An antibody at this site had to satisfy mixed chemistry: acidic side chains lay beside valines on the target's strands, with a partly polar helix and a small-residue loop nearby. Covering the greasy parts without stranding the polar ones was the problem. The target was a GNAT family N-acetyltransferase from Paenibacillus, and the binder an antibody Fv. All structures and binding outcomes here were computed, not measured in the lab.

Target sequence: MQIQNENGRFFVANDGKDLAEITYSLDKEAGELVIDHTRVSEELRGQGTGQELVRAVVDKARNENLKIVPVCSYAAHQFEKHPEYKDVLSGNTGGRA

Starting design: VH: QVQLVQSGAEVKKPGSSVKVSCKASGGTFSNYLISWVRQAPGQGLEWMGWITIRDGTTNYAQKFQGRVIITADESSNTAYMELNSLKSEDTAVYYCAKSYAFEKDSPLFGYGIEFRIWGQGTMVTVSS VL: DIVLTQTPLSLPVSLGDQASISCRSSQSLEDFLGLDLLHWYLQKPGQSPKLLIYKGSNRFSGVPDRFSGSGSGTDFTLKISRVEAEDLGVYFCSQSDKSGLSTFGAGTKLELK

Binder residues carry HC (heavy chain) or LC (light chain), and unprefixed residues belong to the target. Numbering runs sequentially along each chain. Each variant was built on, and compared with, the current lead, initially the starting design.

## LC Phe32Lys

Taken on its own, LC Phe32Lys appeared to favor predicted binding, and it became the current lead. The CDR-L1 phenylalanine had rested against Glu80, whereas lysine only grazed it. An amine may suit an acidic neighbor better than a ring does, though no salt bridge formed. Elsewhere, HC Leu108 reached Pro70, and HC Glu103 lost its backbone hydrogen bond to Val71.

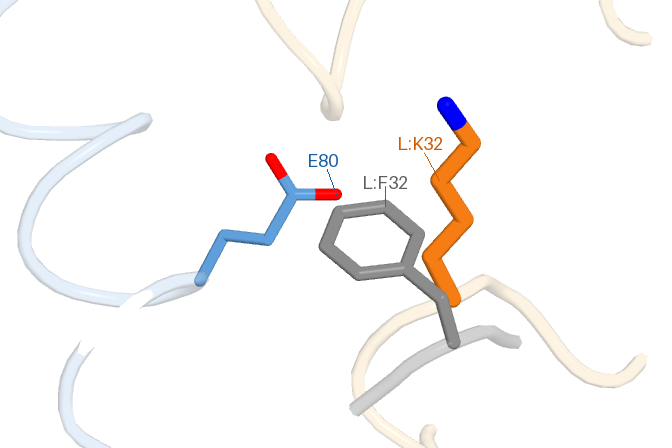
LC Phe32Lys beside Glu80, with the old side chain gray, the new one orange and target residues blue. Only one of the repeated predictions is pictured each time, with dashes for its possible hydrogen bonds; the description keeps to bonds found in a majority of the models.

## HC Arg116Ile

HC Arg116Ile pushed predicted binding sharply downward and was dropped. This CDR-H3 arginine had formed a salt bridge with Glu32, while isoleucine made no lasting contact. The short, uncharged replacement probably left that carboxylate without a partner.

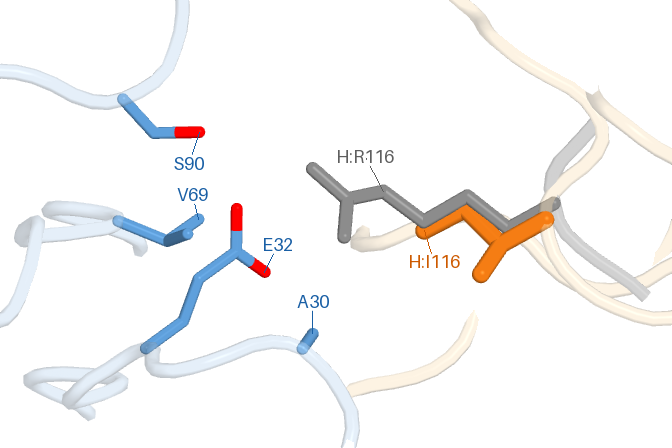
HC Arg116Ile with Ala30, Glu32, Val69 and Ser90.

## LC Ser57Thr

Predicted affinity with LC Ser57Thr was essentially unaltered, so the current lead stood. Both residues hydrogen-bonded from CDR-L2 to Thr93. Threonine preserved the hydroxyl, and its extra methyl apparently added little.

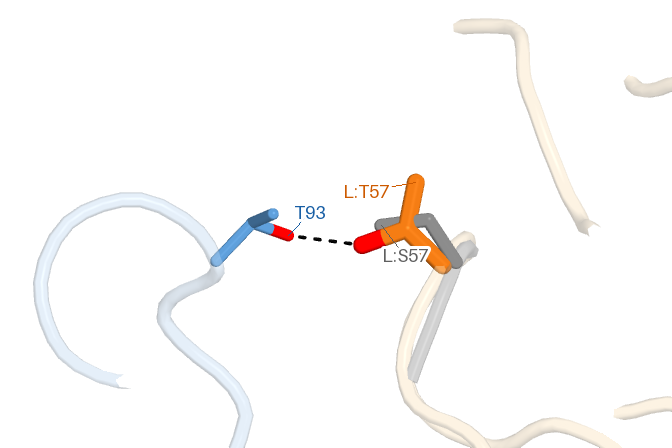
LC Ser57Thr beside Thr93.

## LC Leu35Ile

For LC Leu35Ile, the modelled result was parity with the current lead, and the change was not kept. The CDR-L1 leucine had lain across Leu89, Gly91 and Asn92, but isoleucine retained only Asn92. This loop contact seemed tolerant of a differently branched side chain.

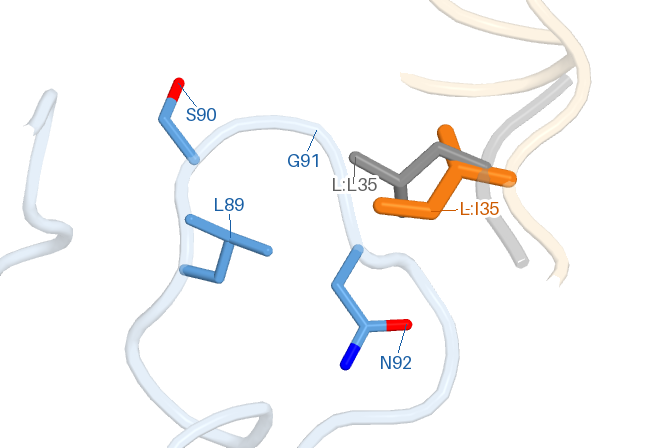
LC Leu35Ile with Leu89, Ser90, Gly91 and Asn92.

## HC Arg54Lys

With HC Arg54Lys present, the binder's grip was expected to hold about steady, and arginine stayed. Either side chain only brushed Asp36 from CDR-H2. Exchanging one positive charge for another at so marginal a contact plausibly mattered little.

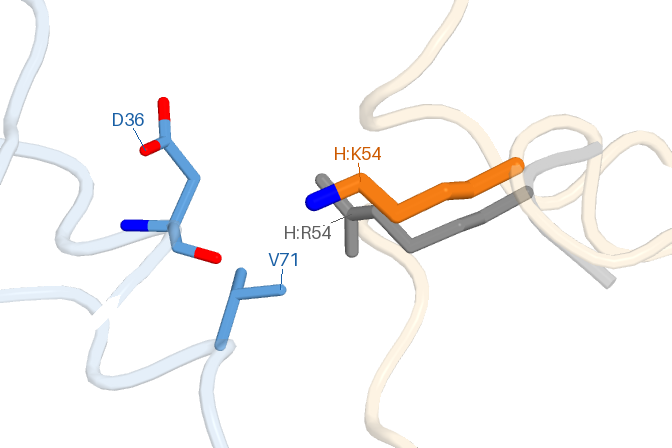
HC Arg54Lys near Asp36 and Val71.

## HC Asp105Thr/LC Gly34Ser

The binder bearing HC Asp105Thr/LC Gly34Ser was predicted to engage about as tightly as the current lead, which remained in place. In CDR-H3, threonine reproduced the aspartate's hydrogen bond to Ser73 and its backbone bond to His77, suggesting that a negative charge was unnecessary. In CDR-L1, serine skimmed Lys86 just as glycine had.

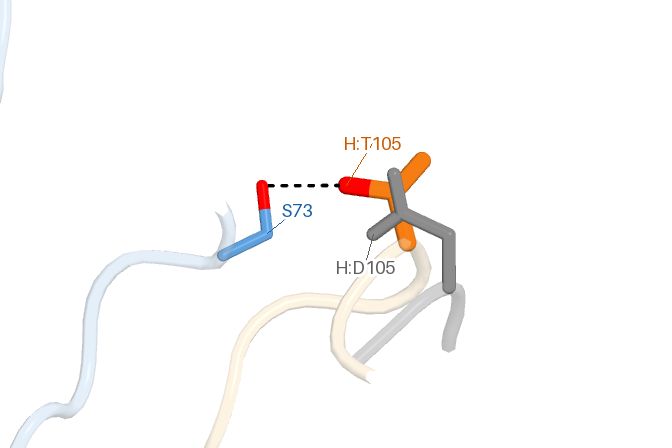
HC Asp105Thr beside Ser73.

## HC Tyr100Arg

By itself, HC Tyr100Arg appeared to disfavor modelled binding and was set aside. The CDR-H3 tyrosine had hydrogen-bonded to Asp27 while covering Val34, Val69 and Val71. Arginine formed salt bridges with Asp27 and Glu32 but kept only Val69 among the valines. The new charge pairs apparently could not repay the lost hydrophobic cover.

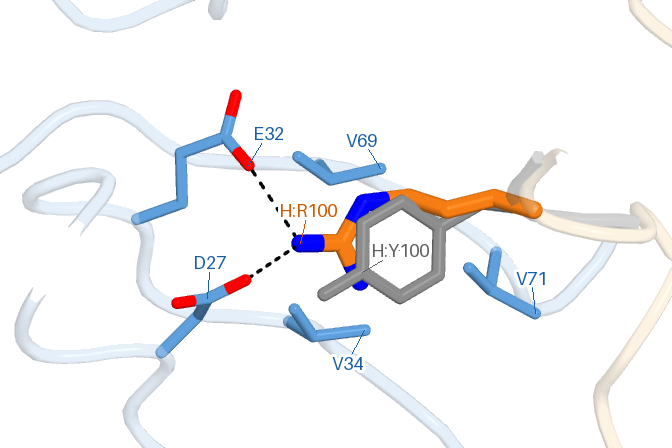
HC Tyr100Arg with Asp27, Glu32, Val34, Val69 and Val71.

## HC Leu108Tyr/Arg116Asn

Together, HC Leu108Tyr/Arg116Asn drove predicted binding far downward, and neither was kept. In CDR-H3, tyrosine held the leucine's contact with Ala76 but not Pro70, and asparagine gave up the Glu32 salt bridge. HC Tyr100 also slipped off Val71, while HC Lys98 paired with Asp27. Losing the arginine had been costly before and could explain this result, leaving the tyrosine's own effect unknown.

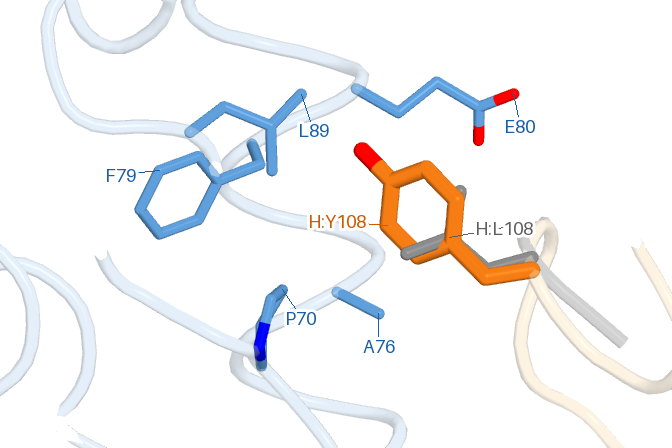
HC Leu108Tyr with Pro70, Ala76, Phe79, Glu80 and Leu89.

## HC Leu108Phe

Computed affinity improved with HC Leu108Phe, which was carried forward. Phenylalanine touched the same Pro70 and Ala76 as leucine, so the broader ring may simply have filled this nonpolar patch better. The backbone bond between HC Glu103 and Val71 also returned, but it had done so in weaker variants too.

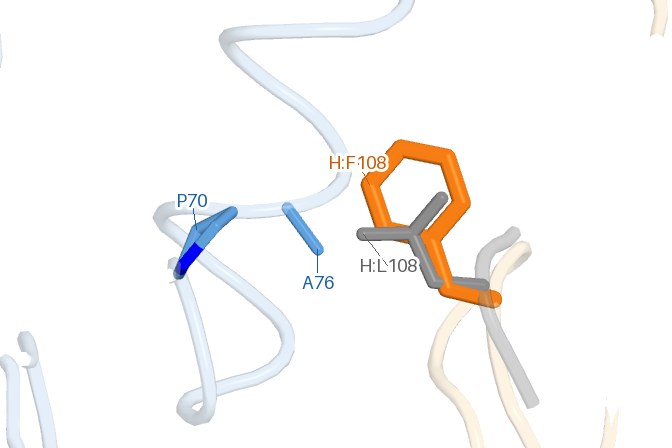
HC Leu108Phe against Pro70 and Ala76.

## HC Tyr100Val/LC Lys55Asn

For HC Tyr100Val/LC Lys55Asn, the prediction was a large loss relative to the current lead, and the pair was discarded. Valine reached only Val69, abandoning Asp27, Val34 and Val71. In CDR-L2, asparagine sat against Gly91 as lysine had. The contacts pointed toward the missing tyrosine, although the two effects were not separated.

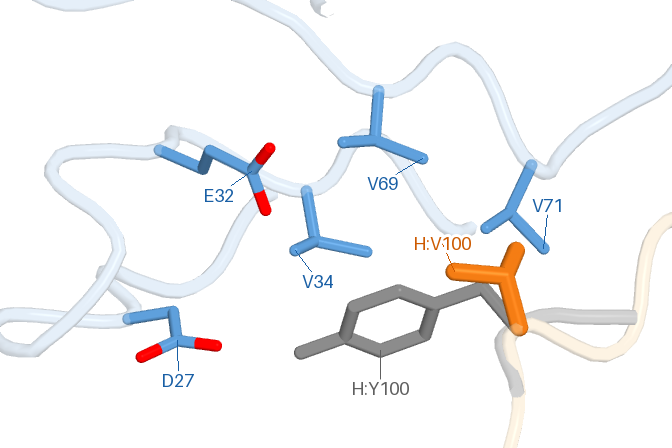
HC Tyr100Val with Asp27, Glu32, Val34, Val69 and Val71.

## LC Ser57Met

Given LC Ser57Met, the binder's predicted hold stayed much the same, and serine was retained. By now the serine only grazed Thr93, whereas methionine settled against it. With threonine also neutral here, this position seemed to contribute little through either hydrogen bonding or packing.

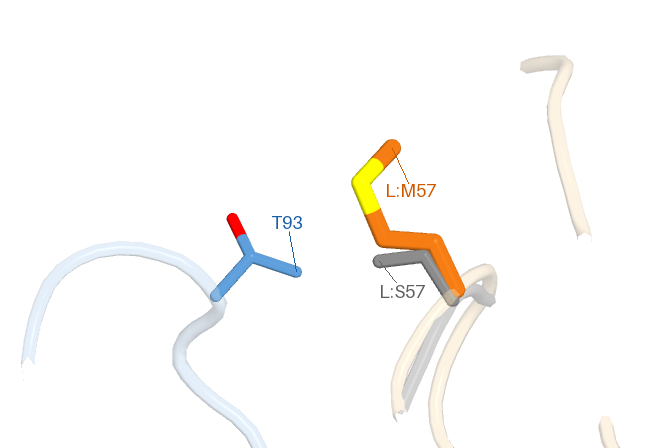
LC Ser57Met beside Thr93.

## LC Leu33Phe/Asn58Phe

The binder carrying LC Leu33Phe/Asn58Phe was modelled as engaging less tightly than the current lead and went no further. LC Phe33 kept the backbone bond to Lys86 and added packing against Glu80 and Lys86. LC Phe58 spread over Gly91, Asn92, Thr93 and Arg96, but forfeited the asparagine's hydrogen bond to the Gly91 backbone. HC Glu103 also lost its bond to Val71. Rings may have been a poor trade on these polar surfaces, though neither was tested alone.

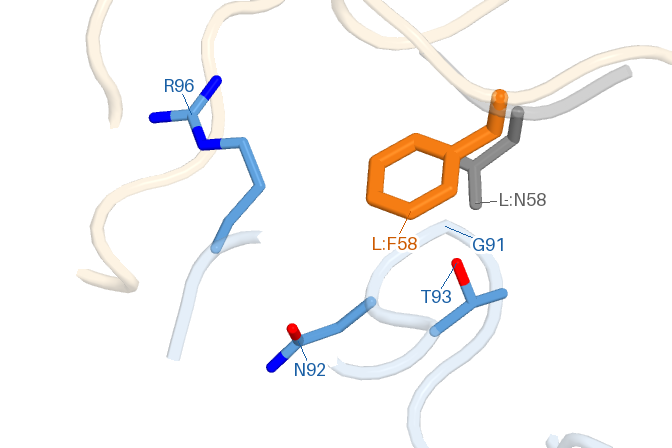
LC Asn58Phe with Gly91, Asn92, Thr93 and Arg96.

## HC Asp105Pro

On its own, HC Asp105Pro appeared to weaken predicted binding and was not adopted. The hydrogen bonds to Ser73 and His77 vanished. Its neighbors shifted too, with HC Ser106 leaving Ser73 and HC Pro107 leaving Ala76 and His77. Unlike the threonine tolerated earlier, proline has no polar side chain or backbone NH, and its rigidity probably reshaped the loop.

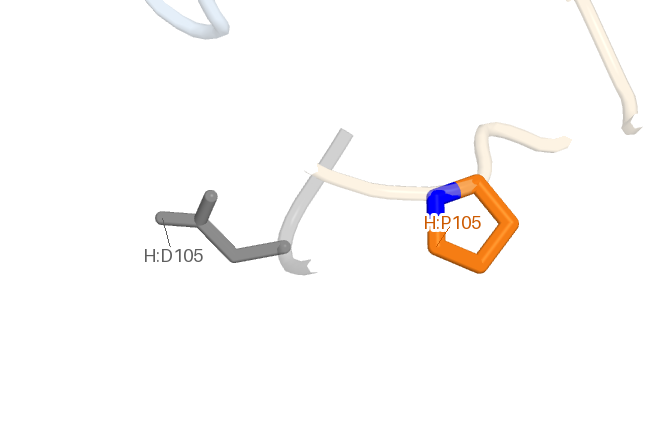
HC Asp105Pro, with the old binder laid onto the new pose and no target residue close enough to draw.

## HC Glu103Gln

Basically, HC Glu103Gln moved predicted binding nowhere, so the current lead stood. This CDR-H3 glutamate had hydrogen-bonded to the side chain and backbone of Ser73, touched Cys72 and made a backbone bond with Val71. Glutamine kept the Ser73 bonds and lost the rest, suggesting that the charge and those other contacts were dispensable.

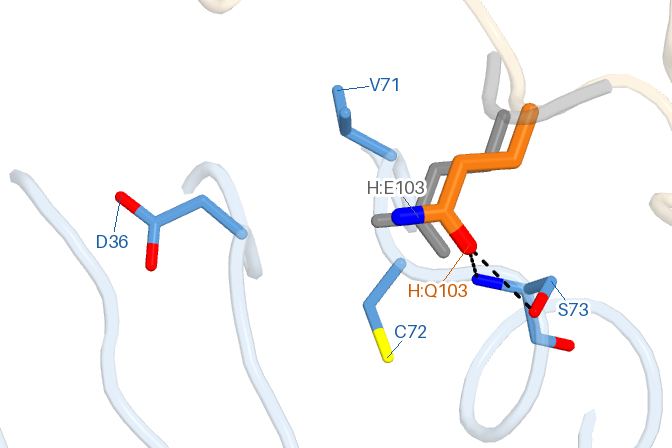
HC Glu103Gln with Asp36, Val71, Cys72 and Ser73.

## HC Tyr100Asn

Predicted affinity was compromised by HC Tyr100Asn, and tyrosine stayed. Asparagine touched only Val69, losing Asp27, Val34 and Val71. Although polar, it was probably too short to bridge the acid and the valines. Like arginine and valine, it failed to reproduce the tyrosine's broad cover.

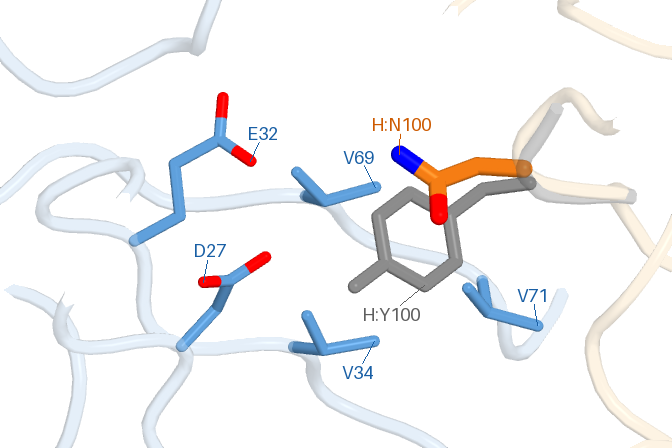
HC Tyr100Asn with Asp27, Glu32, Val34, Val69 and Val71.

## HC Pro107Leu

For HC Pro107Leu, computed binding came out level with the current lead, which was retained. The CDR-H3 proline had lain along the helix at Ala76, His77 and Glu80, while leucine met only Glu80. Either those contacts mattered little, or new ones, from HC Phe102 to Val69 and HC Glu103 to Ser73, compensated.

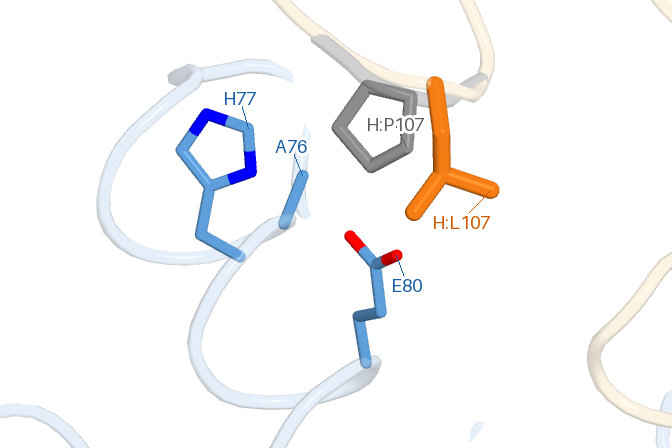
HC Pro107Leu with Ala76, His77 and Glu80.

## HC Glu103Met/LC Leu37Gly

With HC Glu103Met/LC Leu37Gly, the binder's hold was predicted to tighten, and both changes were kept. Methionine surrendered the glutamate's hydrogen bonds and merely brushed Ser73. Neither leucine nor glycine at the CDR-L1 position made lasting target contact. Elsewhere, HC Arg54 bonded to the Asp36 backbone and HC Phe108 reached Leu89. The direct contacts did not explain the gain, and neither change could take sole credit.

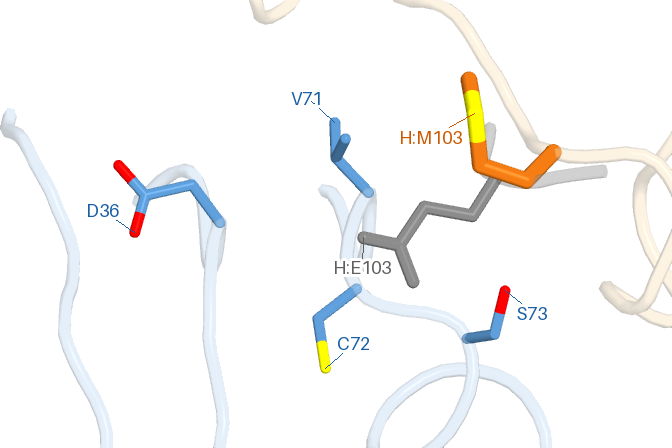
HC Glu103Met with Asp36, Val71, Cys72 and Ser73.

## What the predictions favored

The best design combined HC Glu103Met/Leu108Phe with LC Phe32Lys/Leu37Gly. Its interface was confidently modelled, and its predicted binding far exceeded that of the starting design.

Final design: VH: QVQLVQSGAEVKKPGSSVKVSCKASGGTFSNYLISWVRQAPGQGLEWMGWITIRDGTTNYAQKFQGRVIITADESSNTAYMELNSLKSEDTAVYYCAKSYAFMKDSPFFGYGIEFRIWGQGTMVTVSS VL: DIVLTQTPLSLPVSLGDQASISCRSSQSLEDKLGLDGLHWYLQKPGQSPKLLIYKGSNRFSGVPDRFSGSGSGTDFTLKISRVEAEDLGVYFCSQSDKSGLSTFGAGTKLELK

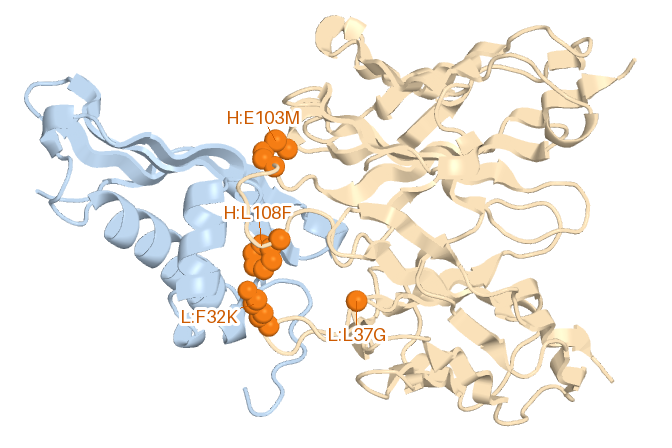
The final complex, with the target pale blue, the binder pale orange and side chains differing from the start as orange spheres.

CDR-H3 carried the core of the interface. The predictions favored tyrosine at HC 100, its ring over Val34, Val69 and Val71 and its hydroxyl at Asp27, along with arginine at HC 116 to pair with Glu32. They preferred phenylalanine to leucine at HC 108, over Pro70 and Ala76, and accepted a small hydrogen-bonding residue, aspartate or threonine, at HC 105 facing Ser73. HC 103 did not need its charge.

On the light chain, the predictions preferred lysine to phenylalanine at LC 32 near Glu80, while LC 35 and LC 57 tolerated the alternatives tried. LC Asn58, bonded to the Gly91 backbone, looked worth keeping, though it was never changed alone.

The predictions argued against replacing HC Tyr100 with a smaller or charged residue, removing the partner of Glu32, putting proline at HC 105, or adding rings at both LC 33 and LC 58. They favored aromatic cover on the nonpolar patches and polar partners around them, rather than extra contact for its own sake.